Redesigning a minibinder for a Colletotrichum DUF6593 protein

Our target is a DUF6593 domain-containing protein from Colletotrichum.

Here is its sequence: MPCEVLRVVERLGGAQTTVDRVDLATGHAIPFYVLHGNKDNRTVSVVRADPRAQASGEALGTAKYHSISSKIDVVLRGVPFKMKTNTLGSAHSFEHHGRTYSWSVSNLSLTMSALYFKDAGGNLLARWKKHPDGMMSGSAPTFEVFVPPQSIDMDMVIVTGLAAIEYWTEYKKHSYEALADVFGASMGAEG

And here is the starting minibinder: SEERDRQIRKAFARFLGANPGIRDFDEAYRRFAAEHPQFTPAELEGQRPNLRFIKQDFHIMLAAQ

Predicted structure:
């Protein structure tokens, strides 16, 4: 059972995306982080949902992507670091306060998409699921944290998790775009 | 550039369509590079993670045919 559950929820017709923390005792969720929606898919900003933080405009964390690199430049509470892919392109690793963490993809199931957050020892600390109750349920994508929130930097988990999600979303978009010409065209043209 | 990167990805997808039997990604990447000297090694290396996902998805889509 997770210690924390957070839902990624689109609001205001998609103009705002929040990460809502679920009260496990009641099932009610309240906004905990706000994502700034912008049309530049190379940068994402995360702000605390608290009204003072939103009014100040100061981002809790940012992630910047590069068109020719598999690295993601992250700034978390003013401290920069990089998320770097492994040789297989299946995981992004980074160091934070002297510890190494990774976000990795699951096997490529068309019915489920998940990212797994682990420490250097391979211990599962968190998981993101695109369809937590199945594809047909319509439930929001969800972060599950499997350690007490006092024992892990939750801001780190969410900011790096959102960065990994955006990176993976771009790879899937690029993959389908490239393959559409092969499979969307008549099989007689090339296949 | 974005357009150049898109061209590399599309060319690789077509290469896979013409060579559907290549099982190993590293072999496919090496052959693709050799057959497409218009793309520099640096350009191809920058797209390598994208190309790996394209090959995975290619075989999923091919099996669904």
């Amino acid at each position: 059972m997770p210690c924390e559950v957070l839902r990624v929820v689109e609001r205001l017709g998609g103009a705002q995306t929040t990460v809502d923390r679920v009260d496990l005792a009641t099932g009610h969720a309240i906004p905990f982080y706000v994502l700034h929606g912008n049309k530049d898919n190379r940068t994402v900003s995360v702000v605390r949902a608290d009204p003072r933080a939103q009014a100040s405009g100061e981002a809790l964390g940012t992630a910047k992507y590069h068109s020719i690199s598999s690295k993601i430049d992250v700034v978390l509470r003013g401290v920069p670091f990089k998320m770097k892919t492994n040789t297989l392109g299946s995981a992004h690793s980074f160091e934070h306060h002297g510890r190494t963490y990774s976000w990795s993809v699951s096997n490529l199931s068309l019915t489920m998409s998940a990212l797994y957050f682990k420490d250097a020892g391979g211990n599962l600390l968190a998981r993101w699921k695109k369809h937590p109750d199945g594809m047909m349920s319509g439930s929001a994508p969800t972060f599950e944290v499997f350690v007490p929130p006092q024992s892990i930097d939750m801001d780190m988990v969410i900011v790096t998790g959102l960065a990994a999600i955006e990176y993976w979303t771009e790879y899937k978009k690029h993959s389908y775009e490239a393959l559409a010409d092969v499979f969307g065209a008549s099989m007689g043209a090339e296949g | 550039s974005e357009e150049r990167d898109r061209q590399i990805r599309k060319a690789f997808a077509r290469f896979l369509g013409a060579n559907p039997g290549i099982r190993d990604f590293d072999e496919a990447y090496r052959r693709f590079a050799a057959e497409h000297p218009q793309f520099t090694p640096a350009e191809l290396e920058g797209q390598r993670p994208n190309l790996r996902f394209i090959k995975q998805d290619f075989h999923i889509m091919l099996a669904a045919q």

All the structures and binding effects that follow are predicted by computation, and none is measured.

We begin with Pro49Asn and Ile54Thr, both in the binder's third helix, and this mutant ranks lower than the start. Pro49 rests against the target's Tyr171, whereas asparagine hydrogen-bonds to its Thr85 and meets Gly89. Ile54 lies against the target's Ser175, Ala178 and Leu179, of which the smaller, more polar threonine keeps only Leu179. The whole binder shifts, and we cannot separate the two effects here. The starting design remains the current lead.

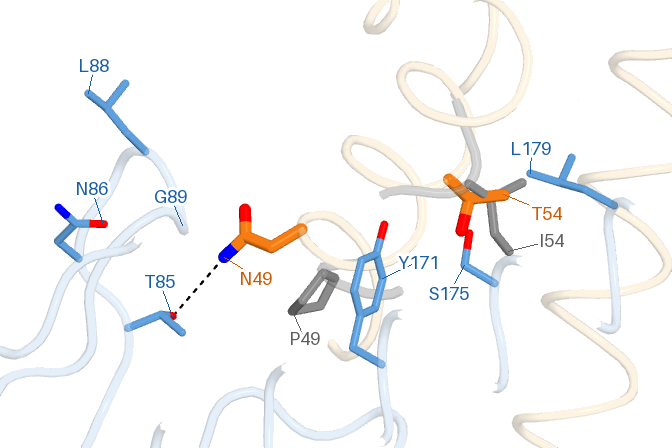
Pro49Asn and Ile54Thr near the target's Thr85, Tyr171 and Leu179, with old side chains in gray, new ones in orange and target residues in blue. These views use one predicted model apiece and draw its polar contacts as dashes; the description keeps to bonds found in a majority of the models.

Ala18Met, in the first helix, leaves predicted binding about the same. Neither side chain makes lasting contact with the target, so the extra bulk presumably goes unused, and we keep alanine.

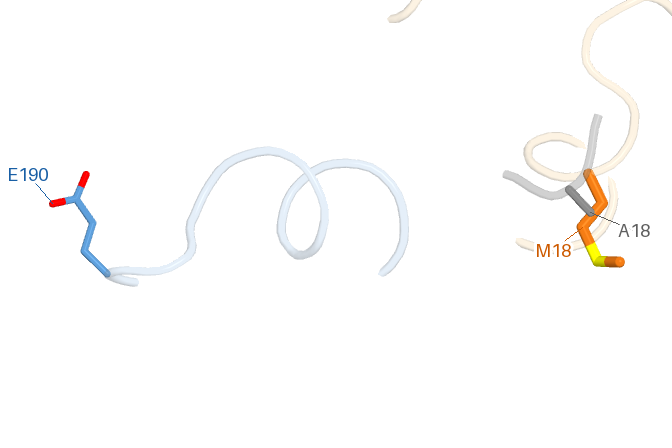
Ala18Met, with the target's Glu190.

Arg9Gly, in the same helix, ranks level with the current lead. Arginine hydrogen-bonds to the target's His174 and forms a salt bridge with its Glu177, while glycine just grazes Ala178 as the binder resettles. We do not adopt the mutation, but it suggests those polar contacts are dispensable.

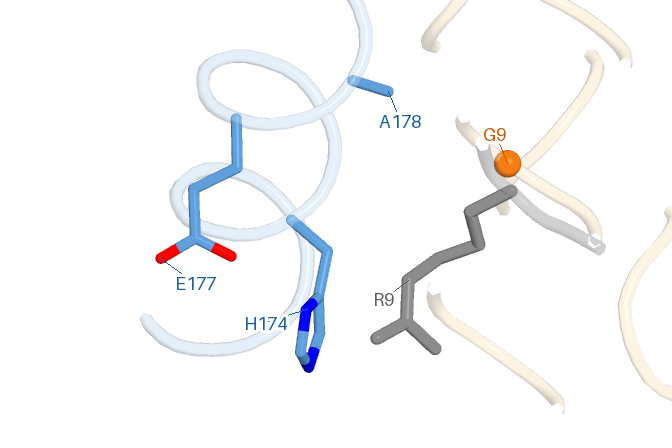
Arg9Gly beside the target's His174, Glu177 and Ala178.

Back in the third helix, Lys55His with Asp57Asn makes no real difference to the ranking and is set aside. Position 55 has no stable partner either way. Asp57 has a salt bridge to the target's Lys172 and a hydrogen bond to its Ser175; asparagine instead leans on the target's Leu110 and bonds to its backbone. Another salt bridge appears replaceable.

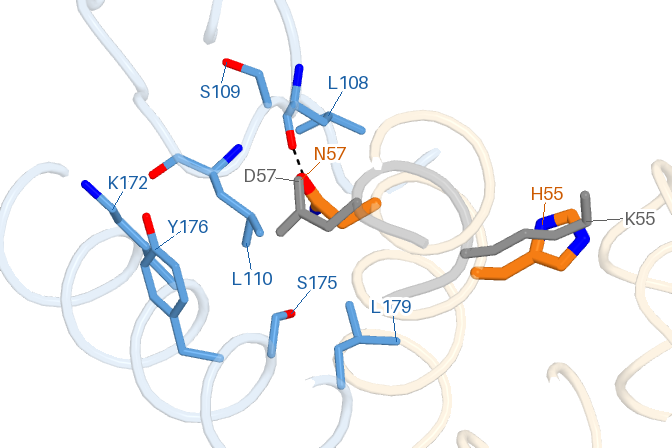
Lys55His and Asp57Asn, with the target's Leu110, Lys172 and Ser175.

Now take Arg9Trp with Phe53Tyr. Predicted binding is essentially unchanged. Tryptophan trades arginine's polar bonds for packing against the target's Tyr171 and His174. In the third helix, tyrosine keeps phenylalanine's target partners, Trp168 and Tyr171, and adds Gly89, Ser90 and Val105. The binder moves and sheds contacts elsewhere, which may offset the gains. We stay with the start.

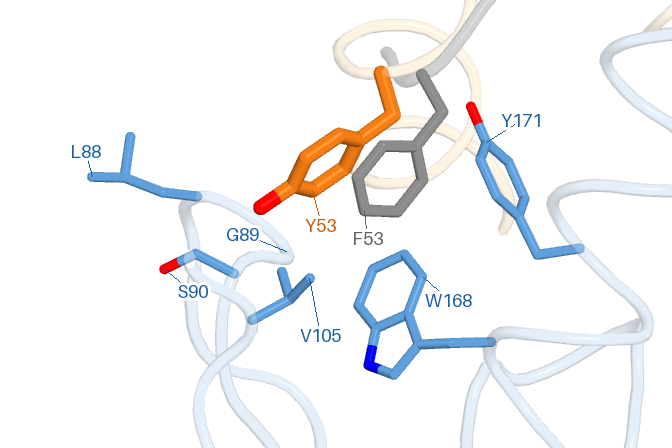
Phe53Tyr among the target's Gly89, Val105, Trp168 and Tyr171.

The first-helix mutant Arg14Val ranks about the same and is not kept. Both side chains only brush the target's Val182, so there is probably little at stake.

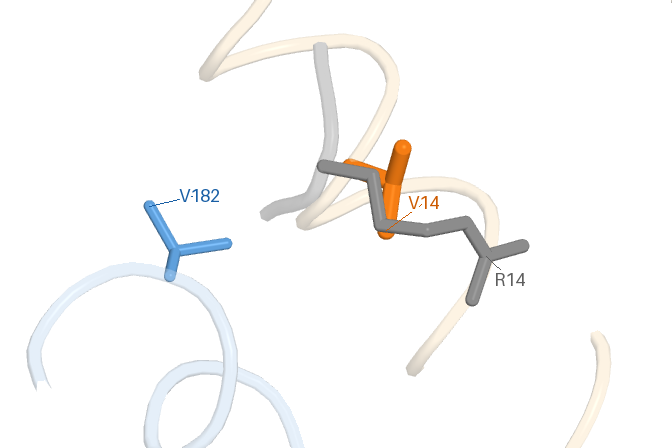
Arg14Val next to the target's Val182.

With Pro49Asn alone, predicted binding is stronger, and this becomes the current lead. Asparagine retains the contact with the target's Tyr171, touches its Ser70 and hydrogen-bonds to the backbone of its Ser69. The binder's Asn50 also gains a hydrogen bond to the target's His174. These additions may explain the gain, as may removing proline from a helix. Looking back, Ile54Thr seems to be the liability in our first mutant.

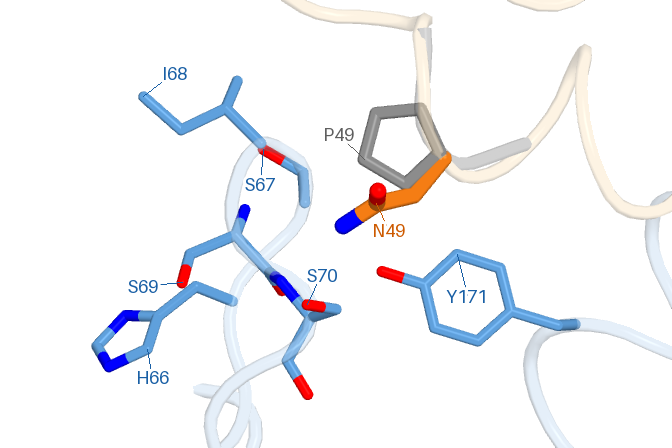
Pro49Asn near the target's Ser69, Ser70 and Tyr171, with the old binder overlaid on the new pose.

Adding Ile54Trp and Phe58Tyr sends the ranking far lower. In the current lead, Ile54 nestles against the target's helix, and Phe58, a turn further on, covers the target's Leu179 and Phe183. The mutant cannot be placed reliably, so its contacts are unknown. A bulky indole or a buried hydroxyl could disturb this hydrophobic fit. We keep neither.

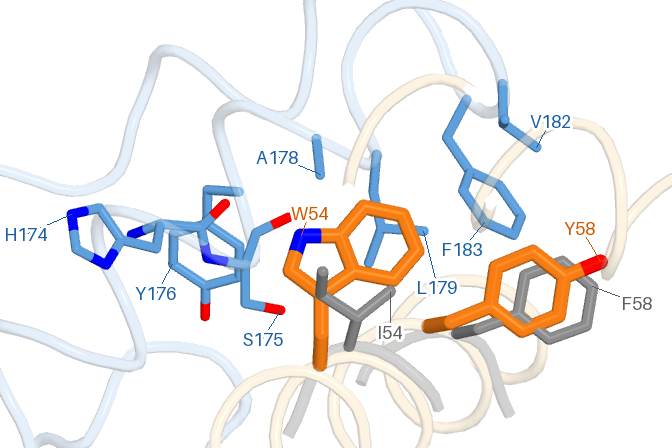
Ile54Trp and Phe58Tyr overlaid on the earlier pose, near the target's Ser175, Leu179 and Phe183.

Next come Ala13Gln, Arg14Met and Gln56Ser together, and predicted binding is much weaker. Beforehand, Ala13 in the first helix fits against the target's Ala178 and Leu179, Arg14 skims its Val182, and Gln56 in the third helix bonds to the backbone of its Leu88. No trustworthy complex emerges afterwards. Crowding at position 13 is plausible but not isolated, and all three are dropped.

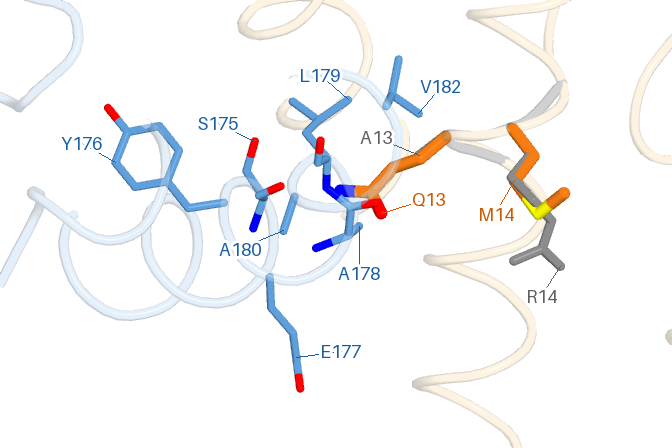
Ala13Gln and Arg14Met superimposed on the earlier pose, by the target's Ala178, Leu179 and Val182.

Ile54Asn with Met61Trp ranks far lower and is discarded. Met61, late in the third helix, normally lies against the target's Leu179, Phe183 and Met187. The mutant's position is too uncertain to interpret, so we can only suspect that this greasy surface tolerates a polar amide at 54, or a large ring at 61, poorly.

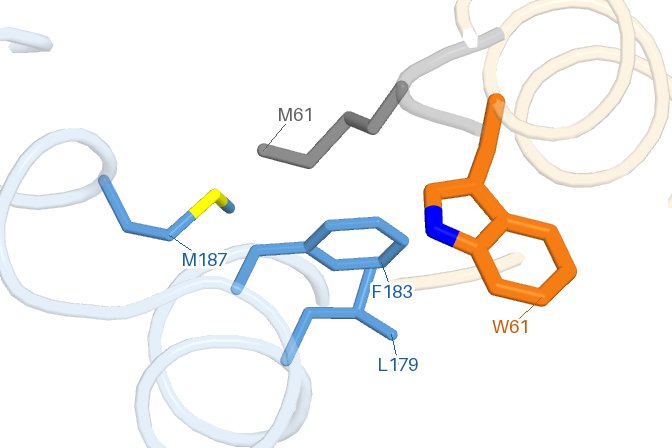
Met61Trp placed on the earlier pose, with the target's Leu179, Phe183 and Met187.

What about Ile54Val by itself? Predicted binding is weaker. Valine, one carbon shorter, still reaches the target's Ser175 and Leu179 but misses Ala178, and the binder's Asn49 and Asn50 lose contacts too. Isoleucine may help seat this whole stretch of helix, which would fit every replacement we have seen ranking lower. It stays.

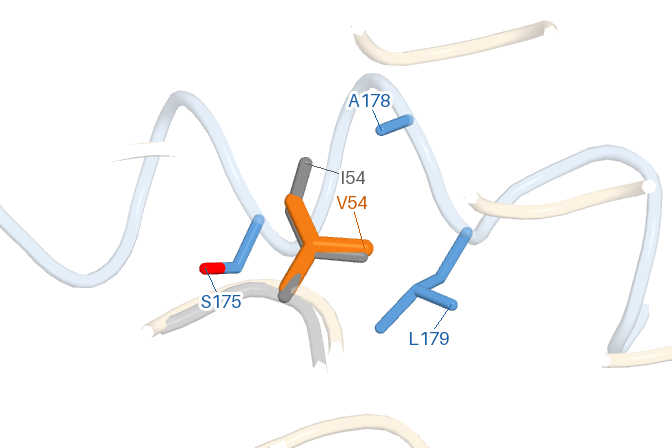
Ile54Val beside the target's Ser175, Ala178 and Leu179, with the old binder overlaid on the new pose.

The mutant combining Arg9Ala, Asn50Phe and Asp57Leu ranks higher and becomes the current lead. Alanine gives up the salt bridge to the target's Glu177. At position 50, phenylalanine loses the hydrogen bond to the target's His174, but still lies against its Tyr171 and His174 and extends to its Ile68 and Ser175. Leucine exchanges the salt bridge to the target's Lys172 for a seat among its Leu110, Ser175, Tyr176 and Leu179.

Burying nonpolar surface probably outweighs the lost polar bonds, although no single mutation can claim the credit. Notice that the binder's Ile54 lets go of the target's Ala178 here, so that contact alone is unlikely to explain the valine result.

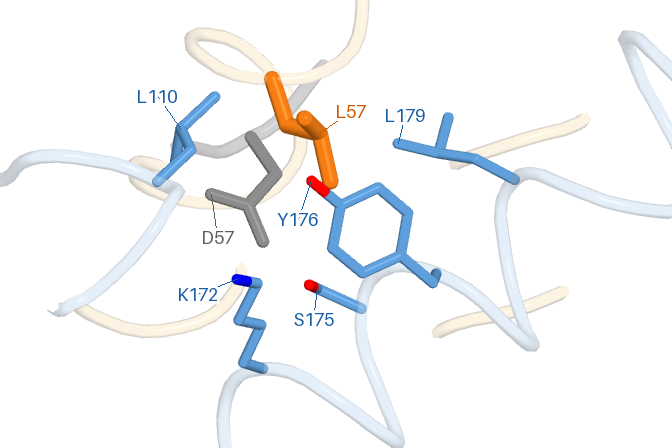
Asp57Leu among the target's Leu110, Lys172, Ser175, Tyr176 and Leu179.

Gln56Glu leaves the ranking about where it is. Glutamine skims the target's Leu108 and glutamate its Ser109, so neither seems to contribute much. The mutation is not carried forward.

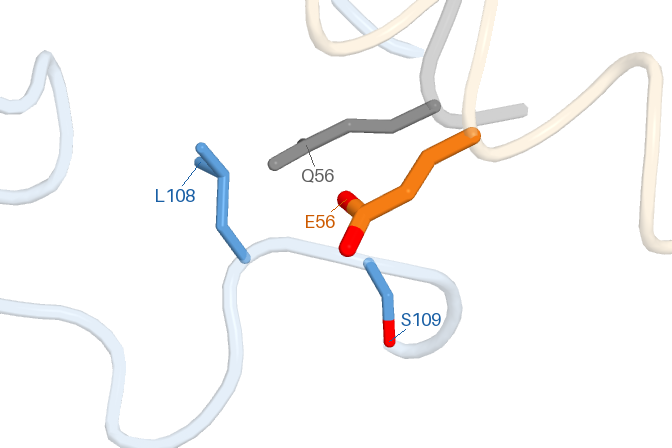
Gln56Glu near the target's Leu108 and Ser109.

Pairing Ile60Ala with Met61Leu gives stronger predicted binding, and both join the current lead. Position 60 only grazes the target's Leu110, before and after. Met61 contacts the target's Leu179 and Phe183, while leucine contacts its Phe183 and Met187. The less flexible leucine may suit this patch, and alanine may stabilize the binder's helix, but we cannot tell which matters.

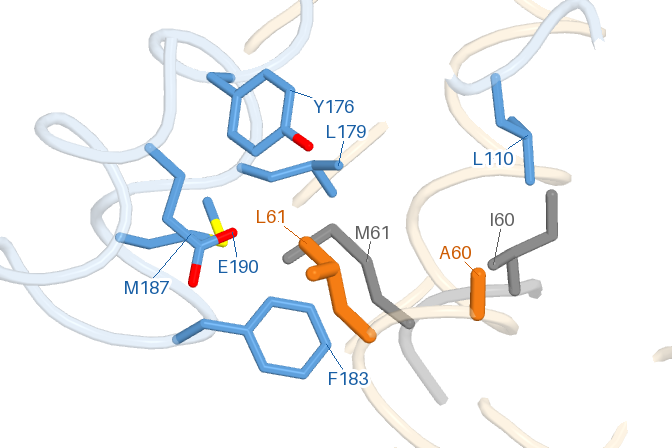
Ile60Ala and Met61Leu, with the target's Leu110, Leu179, Phe183 and Met187.

Earlier in the third helix, Gly46Arg has no appreciable effect on predicted binding. Neither residue engages the target consistently, and glycine stays.

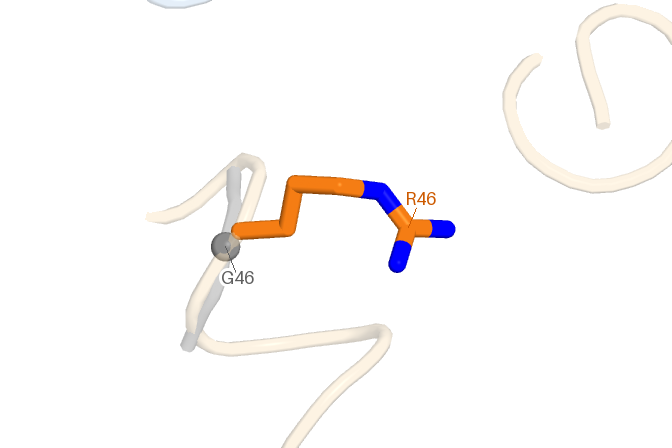
Gly46Arg, with no target residue near enough to draw.

Returning to position 56, we find that Gln56Arg ranks higher, making it the current lead. Where glutamine now hardly reaches the target's Leu110, arginine lies against it. No salt bridge appears, so the benefit plausibly comes from packing by arginine's long side chain.

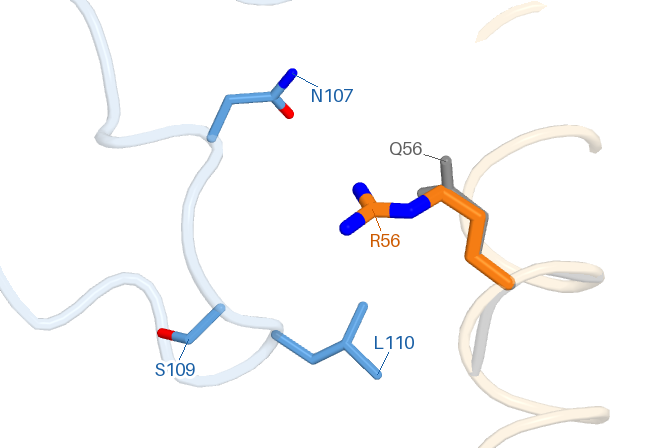
Gln56Arg beside the target's Asn107, Ser109 and Leu110.

From there, Arg56Glu makes predicted binding much weaker, so we keep arginine. Glutamate loses hold of the target's Leu110, and the binder's Asn49 loses the hydrogen bond it now makes to the backbone of the target's Thr87. Recall that glutamate is neutral when it replaces a loosely engaged glutamine. Here it displaces a useful residue in a different background, though the contacts may not explain the full size of the drop.

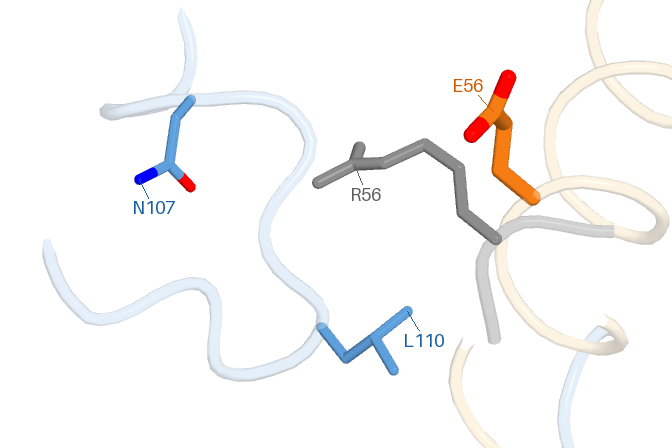
Arg56Glu, with the target's Asn107 and Leu110.

Phe50Leu together with Phe53Tyr ranks far lower, and neither is kept. Leucine retains the target's Ile68, Tyr171 and His174 but misses its Ser175. Tyrosine preserves phenylalanine's contacts, adds the target's Lys172 and bonds to the backbone of its Leu110, while the binder's Asn49 again loses its bond to Thr87. These modest changes do not readily explain so large a fall. Tyrosine is tolerated in the earlier Arg9Trp mutant, which casts suspicion on leucine, but its surroundings there are different.

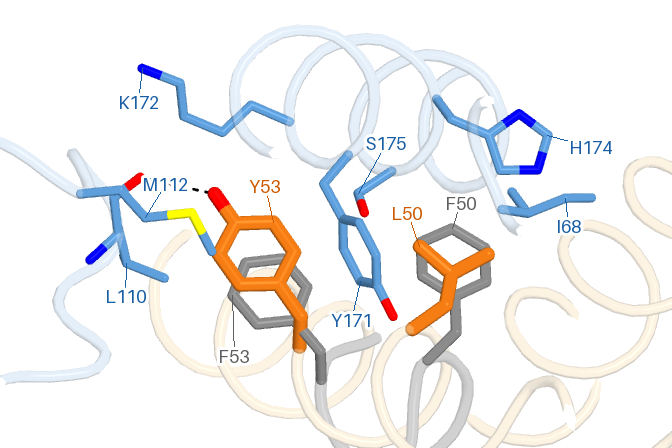
Phe50Leu and Phe53Tyr among the target's Ile68, Leu110, Tyr171 and Ser175.

The best design overall is therefore the one reached with Gln56Arg, which also carries Arg9Ala, Pro49Asn, Asn50Phe, Asp57Leu, Ile60Ala and Met61Leu. It ranks far higher than the start, and its interface is predicted with confidence.

Here is its sequence: SEERDRQIAKAFARFLGANPGIRDFDEAYRRFAAEHPQFTPAELEGQRNFLRFIKRLFHALLAAQ

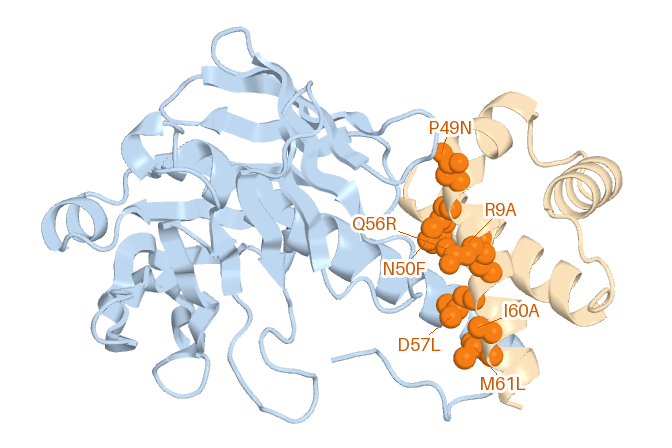
The whole final complex, with the target in pale blue, the binder in pale orange and side chains that differ from the start as orange spheres.

So what does this target want? The predictions favor a largely hydrophobic face on the binder's third helix, laid along the target's helix from Tyr171 to Phe183 and against the neighboring loops. On that face, Phe50 and Phe53 both meet the target's Tyr171, Ile54 and Leu57 cover its Ser175 and Leu179, and Phe58, Leu61 and Leu62 gather around its Phe183. At the edges, they favor asparagine at binder position 49, bonding to a target loop, and arginine at 56, reaching the target's Leu110. The first helix contributes a small Ala13 against the target's Leu179.

The original salt bridges from binder positions 9 and 57 look expendable, and the mutations tried at 14, 18, 46 and 55 bring no predicted gain. The predictions argue against shrinking Ile54 or making it polar, and against exchanging Arg56 for glutamate. More tentatively, because these mutations come in groups, they discourage extra bulk at 13, 54 and 61, a hydroxyl at 58, and losing the aromatic ring at 50.